Tuning a nanobody against a fern dirigent protein

The surface this nanobody covers on the dirigent protein of Adiantum capillus-veneris is a stretch of beta strands and their adjoining loops. It mixes aromatic rings and small nonpolar side chains with polar glutamines and threonines.

Target sequence: MPTSLEYYVHVGFALPSLGTLIAPIDSSGSTGTFGQTQLFAFNVTEGADPTSYSLGSMRGYTVQASSTADFHGVEVEVLTYDDGSLNGTISLQGLINAGTNEIAIVGGTGDFRSARGYAIITFLNSTATVALYHHQLFFL

Starting nanobody: EVQLQASGGGLVQAGGSLRLSCAASRSLSDFIRSGWYRQAPGKQRELVASISSDGDTYYPDSVKGRFAISRDNAENTVYLQMNSLKPEDTAVYYCNTIGENARMFWGQGTQVTVSS

Folding the sequences together gives this model.
Amino acid sequence: MPTSLEYYVHVGFALPSLGTLIAPIDSSGSTGTFGQTQLFAFNVTEGADPTSYSLGSMRGYTVQASSTADFHGVEVEVLTYDDGSLNGTISLQGLINAGTNEIAIVGGTGDFRSARGYAIITFLNSTATVALYHHQLFFL
Amino acid sequence: EVQLQASGGGLVQAGGSLRLSCAASRSLSDFIRSGWYRQAPGKQRELVASISSDGDTYYPDSVKGRFAISRDNAENTVYLQMNSLKPEDTAVYYCNTIGENARMFWGQGTQVTVSS
Repeated sequence: MPTSLEYYVHVGFALPSLGTLIAPIDSSGSTGTFGQTQLFAFNVTEGADPTSYSLGSMRGYTVQASSTADFHGVEVEVLTYDDGSLNGTISLQGLINAGTNEIAIVGGTGDFRSARGYAIITFLNSTATVALYHHQLFFL
Repeated sequence: EVQLQASGGGLVQAGGSLRLSCAASRSLSDFIRSGWYRQAPGKQRELVASISSDGDTYYPDSVKGRFAISRDNAENTVYLQMNSLKPEDTAVYYCNTIGENARMFWGQGTQVTVSS
């Protein structure tokens, strides 16, 4: 297993890439996003260009569980990863908010069995329809 | 927490104008994009305008030249100016924002009805 990996995640804003499964708990429209649950399935590539080698997909969900002072989501995601040499899944979870985020590597399958470590998630840019993120994984 | 309050919908005659407002509970600089979508009965929700944190705007051809999105960072409000309205613009309009974590936050819809 390598000491690190990096890749690019292409977040489409429309179905089936990203969608709201559960509306916020306070459906009166008065406040907040607390309880909102979004599902996702993102394409993952070796380079920032969307035509770069496809490494796989990232599937998961985010549940908004923020206080009035910020907007944190609890994120669970599973990356299906195949670079032609390493093949398997990587399981990650943690808190997501604005800015650069760190989430935990909590396991994996295939070539990533017993994986532990952390990931640094960085926003790069967006168009009207897609946001681009860089992920750096560090295995311990 | 992110709260979005949309307003400004109503009934208007064809050729008229409306201005929609979307007040956010946080600084607009906390979001990578803000936008307006619409959904007519029996149709899928569609993007009609978006604006990036840097002020870059996008419009589909169906509204380009008639709709203008803007923002007021001091009031944390995103606006949609709709001019030269047509009956096919009749829909429920939704504002949204997208956080730096790419999570989408939605306001409640406001009805726009354009009579001929």

Every structure and every effect on binding described here comes from computation, not measurement. Numbering runs sequentially along each chain rather than by an antibody scheme, and residues belong to the nanobody unless marked as the target's. Each candidate is built on, and compared with, the template: the best design so far.

1. Problem: What happens with R33K in CDR1 plus G99F and E100D in CDR3? Solution: The combination is predicted to diminish binding. K33 leaves target T127 and A128 for target F13, F99 finds no stable partner, and D100 loses the hydrogen bonds to target G99 and Y133. Aspartate's shorter reach may contribute, though no substitution is tested alone.

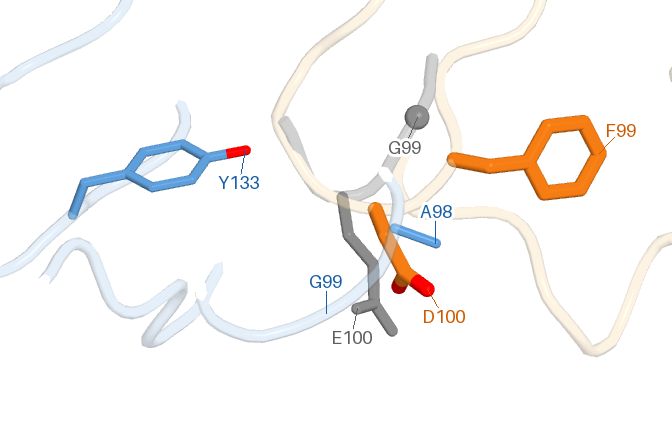
E100D and G99F near target A98, G99 and Y133, with old side chains gray, new ones orange and target residues blue. Throughout, dashed lines are the polar contacts of just the one model drawn; the text goes by what most predictions agree on, which may be fewer bonds.

2. Problem: How does Y58I in CDR2 fare? Solution: It is predicted to diminish binding sharply. Y58 rests against target A128, and with isoleucine the nanobody can no longer be placed reliably. The flat ring may support this edge in a way a branched side chain cannot.

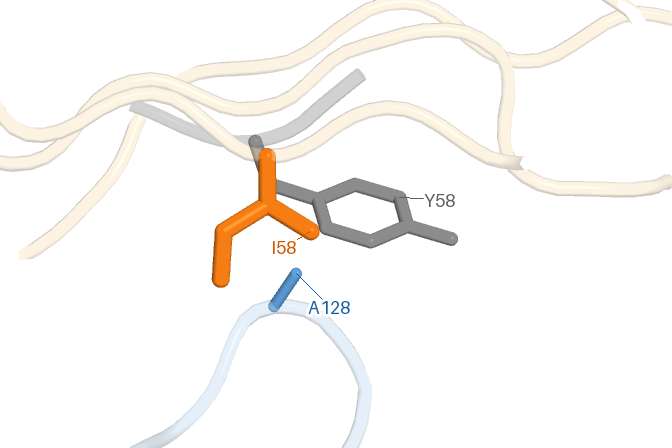
Y58I beside target A128.

3. Problem: What about R33P with I98S and N101G in CDR3? Solution: Together they are predicted to diminish binding greatly. The original side chains touch target T127 and A128, F13, and I96 and N97, respectively, whereas the candidate has no dependable docking arrangement. Lost packing and altered loop shapes are both plausible causes.

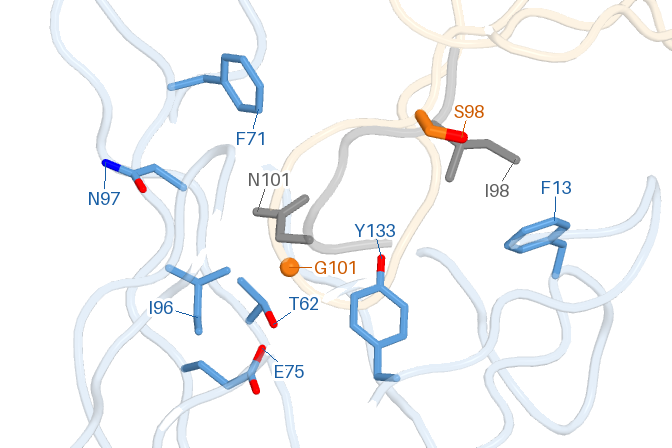
N101G and I98S, overlaid on the template's pose, near target F13, I96 and N97.

4. Problem: What does R33V do alone? Solution: It is predicted to boost binding greatly, and this candidate becomes the template. Arginine lay against target T127 and A128, while valine settles on target F13. Neighboring I32 gains target F13 and S126, and S50 hydrogen-bonds to the backbone of target A128. Replacing a long, charged side chain probably lets CDR1 nestle against the aromatic ring.

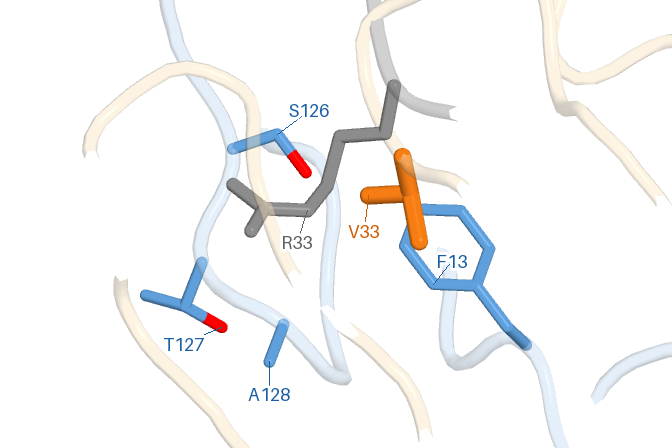
R33V among target F13, S126, T127 and A128.

5. Problem: How do I32L, Y58M and I98F fare together? Solution: Binding is predicted to diminish steeply. L32 loses target F13, M58 keeps target T129, and F98 extends from target F13 to V11 and L18. The extra nonpolar contact does not rescue the candidate, and the contacts alone do not explain so large a drop.

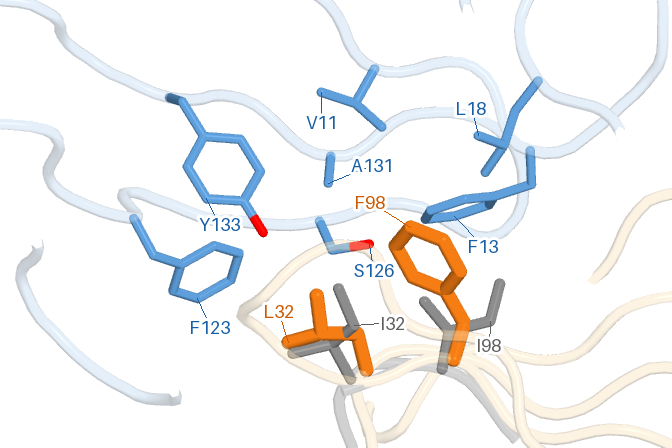
I32L and I98F with target V11, F13, L18, F123 and S126.

6. Problem: What follows from D56S and T57D in CDR2 with A102D in CDR3? Solution: This set is predicted to diminish binding. S56 retains the hydrogen bond to target A128, and position 57 stays peripheral. D102 sits among target V11, L18 and F42, close to target E75. A carboxylate is probably costly in greasy surroundings beside another negative charge.

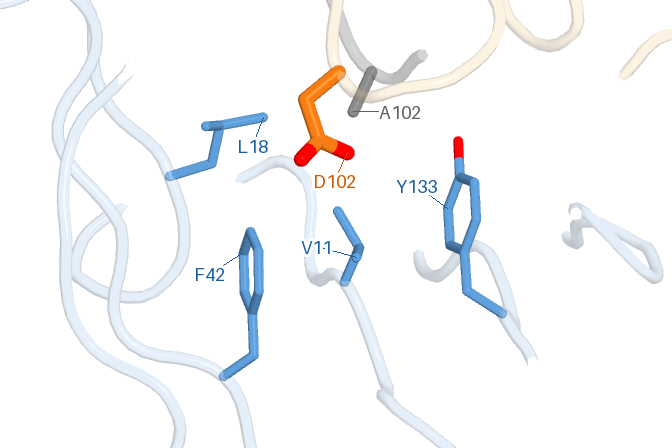
A102D among target V11, L18, F42 and Y133.

7. Problem: What if CDR3 takes N101S, R103W and M104Q? Solution: The trio is predicted to boost binding and is carried forward. Where arginine engaged target Q64, W103 spreads across target Q36, Q38, T62, Q64 and F71. Q104 gives up packing against target F13 but keeps its backbone hydrogen bonds and adds a side-chain bond to target T20. S101 only grazes the surface. The broad ring and new polar bond may both help, but their shares cannot be separated.

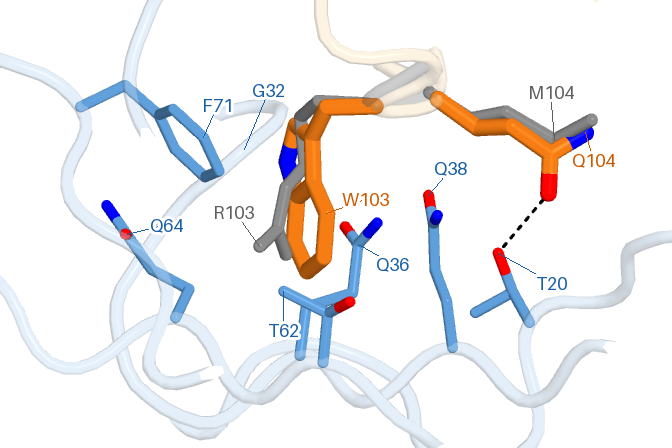
R103W and M104Q with target T20, Q36, Q38, T62, Q64 and F71.

8. Problem: What is the effect of V33F? Solution: Predicted binding is about the same, so valine stays. Phenylalanine keeps target F13 and adds target A128, suggesting room for a ring but little need for one.

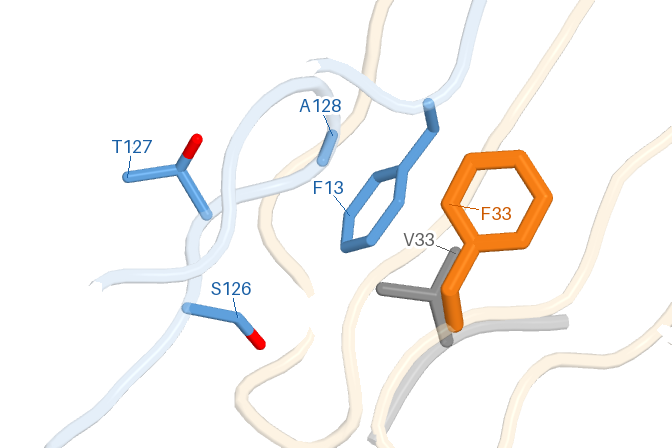
V33F near target F13 and A128.

9. Problem: How does W103M compare? Solution: It is predicted to leave binding essentially unchanged, and the template keeps tryptophan. Methionine holds target Q64 and F71, trading target Q36, Q38 and T62 for T33. Gains elsewhere, including V2 against target F71, may compensate for its smaller footprint.

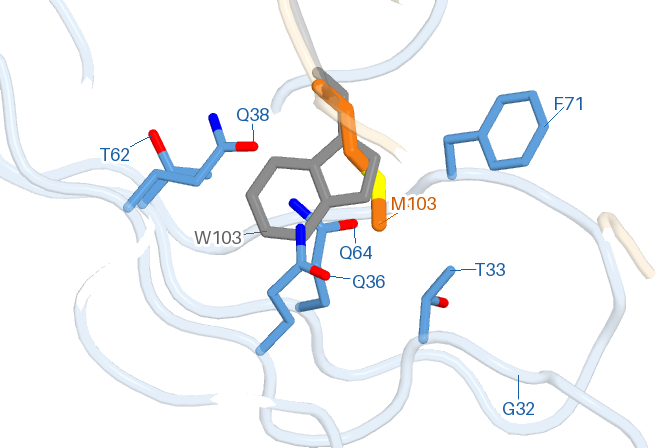
W103M with target T33, Q36, Q38, T62, Q64 and F71.

10. Problem: And I98M? Solution: Little change in binding is predicted, and the template stands. The longer methionine keeps target F13 and reaches target L18, but I32 slips off target F13, possibly cancelling the gain.

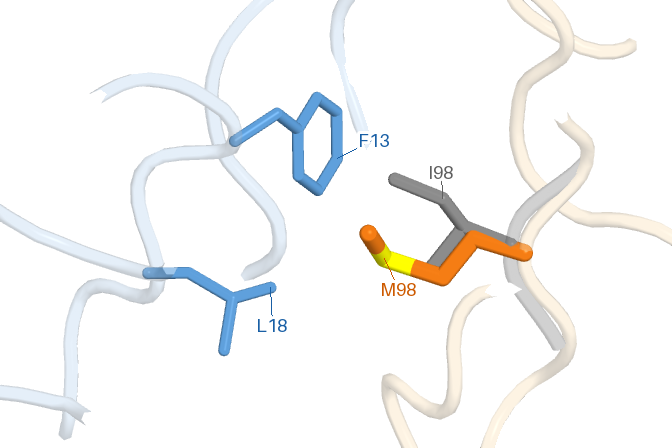
I98M beside target F13 and L18.

11. Problem: What comes of T57L, I98V and S101N? Solution: They are predicted to boost binding, giving a new template. Their own contacts hardly explain why: V98 still meets target F13, while L57 and the restored N101 merely brush the surface. A subtle repositioning may be responsible, since V33 gains target A128, D56 gains target T127, and W103 hydrogen-bonds to target T33.

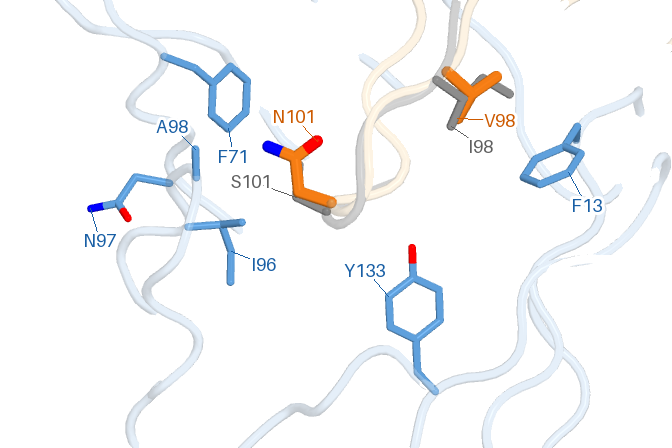
S101N and I98V near target F13, F71, I96 and N97.

12. Problem: What does S52K do in CDR2? Solution: Predicted binding holds level, so serine remains. Lysine keeps target T127 and adds packing and a hydrogen bond at target S126. However, I32 loses that same residue and D56 loses its bond to target A128, which looks like an even exchange.

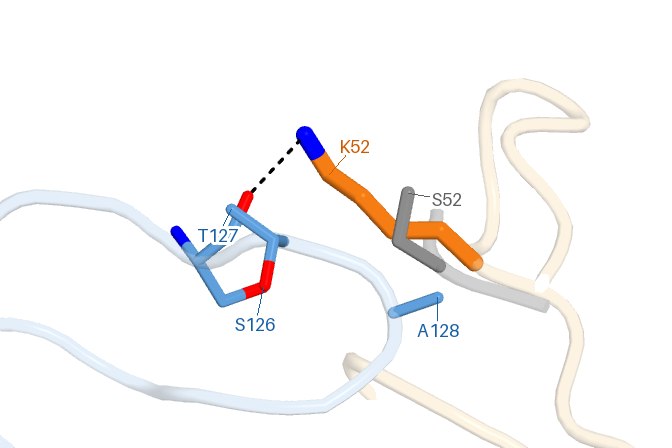
S52K beside target S126, T127 and A128.

13. Problem: How do I32G, A102W and W103H perform? Solution: They are predicted to diminish binding severely. Glycine abandons target F13 and F123, and H103 retains only target F71 from tryptophan's broad footprint. W102 reaches many target residues, including V11, L18 and F42, but its bulk either fails to offset those losses or adds strain of its own.

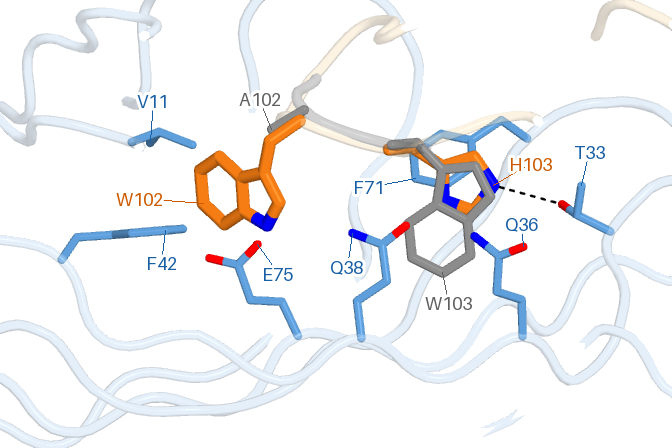
A102W and W103H with target V11, Q36, Q38, F42, F71 and E75.

14. Problem: What about Q104R by itself? Solution: Arginine is predicted to diminish binding sharply. Hydrogen bonds to target F13, Q36 and Q38 survive, but the bond to target T20 and the packing against target L18 and Q38 vanish. This spot seems poorly suited to a longer, charged side chain.

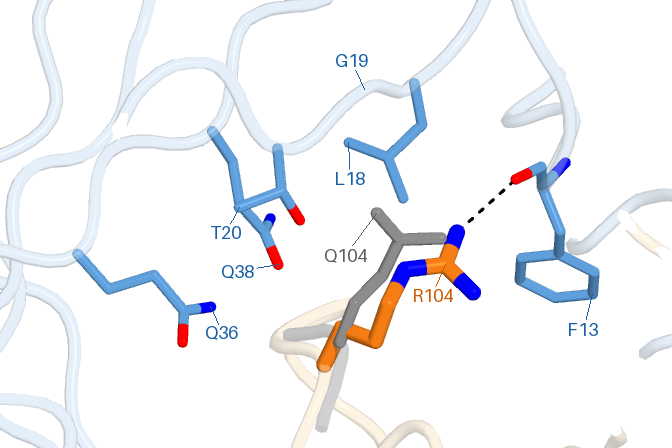
Q104R among target F13, L18, T20, Q36 and Q38.

15. Problem: Where do I32F, W103L and Q104L lead? Solution: Binding is predicted to diminish. F32 adds target A131, but L103 covers only target Q64 and F71. Leucine side chains cannot hydrogen-bond, so the links from position 103 to target T33 and from 104 to target F13 and T20 disappear, a likely part of the cost.

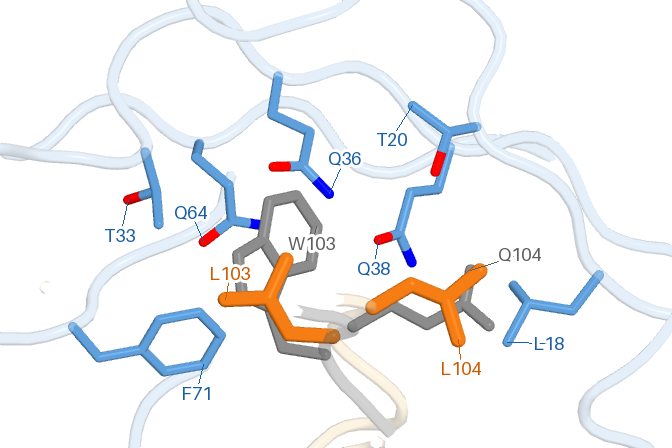
Q104L and W103L with target L18, T20, T33, Q64 and F71.

16. Problem: What results from I32L, E100S and F105Y? Solution: The predicted effect on binding is roughly neutral, and none is kept. L32 holds target F123 but releases target F13 and S126, S100 loses target F123 and Y133, and Y105 leans on target T33 as phenylalanine did. The contacts do not reveal why these losses are tolerated.

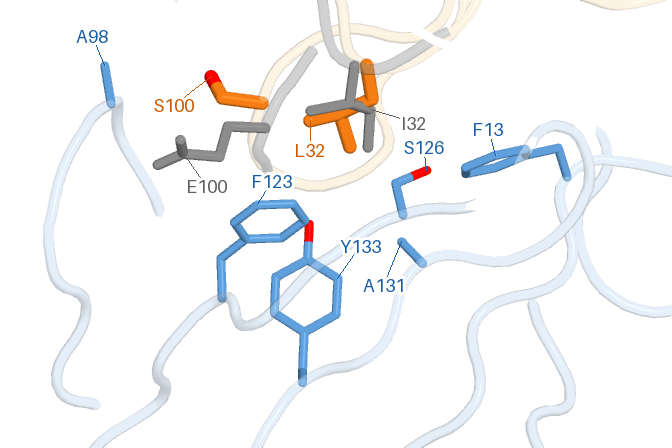
I32L and E100S near target F13, A98, F123, S126 and Y133.

17. Problem: How do V98I, E100F and W103L turn out? Solution: This candidate is predicted to diminish binding. Positions 98 and 100 keep their partners, while L103 loses target T33, Q36 and F71 and gains target I96. Adjacent Q104 also loses its hydrogen bond to target F13, so a disturbance of this CDR3 segment may be responsible.

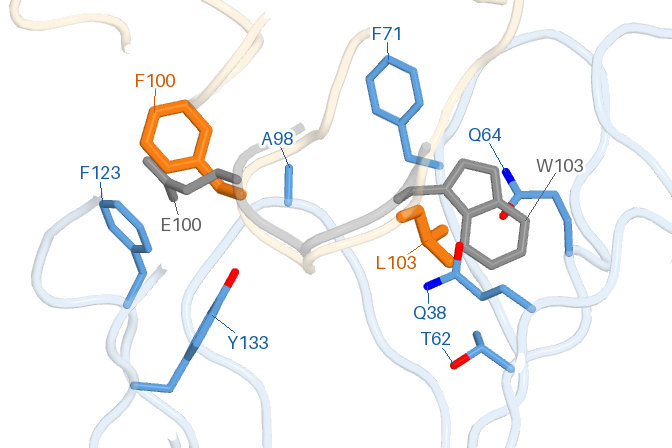
W103L and E100F with target Q38, T62, Q64, F71, F123 and Y133.

The best design overall is candidate 11, which is predicted to bind far better than the starting nanobody. It carries R33V, T57L, I98V, R103W and M104Q, with position 101 back at its original asparagine.

Final nanobody: EVQLQASGGGLVQAGGSLRLSCAASRSLSDFIVSGWYRQAPGKQRELVASISSDGDLYYPDSVKGRFAISRDNAENTVYLQMNSLKPEDTAVYYCNTVGENAWQFWGQGTQVTVSS

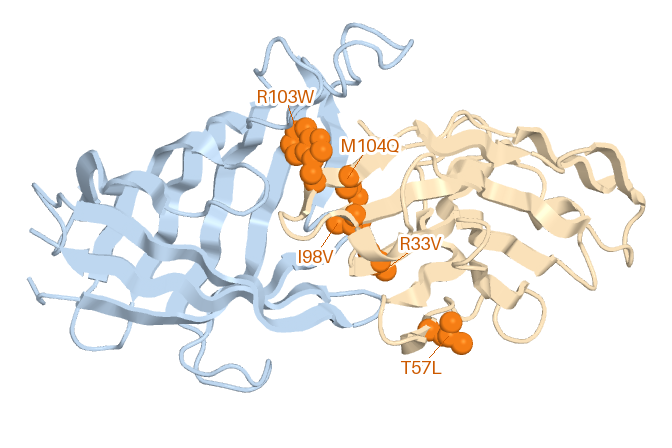
The final complex, with the target pale blue, the nanobody pale orange and side chains that differ from the start as orange spheres.

What does this target want from a binder? The predictions favor nonpolar cover for target F13, supplied by I32, V33 and V98. Position 33 offers the clearest lesson: valine does much better than arginine, and phenylalanine about matches valine. In CDR2, they favor keeping Y58, while S50 and D56 hydrogen-bond to the backbone of target A128.

In CDR3, the favored arrangement has backbone hydrogen bonds to target Q36, Q38 and Y133, tryptophan or methionine at 103 over target Q64 and F71, and a neutral glutamine at 104 reaching target T20. The predictions argue most directly against isoleucine at 58 and arginine at 104. Glycine at 32, proline at 33, aspartate or tryptophan at 102, and leucine or histidine at 103 also warrant caution, although each appears only alongside other substitutions.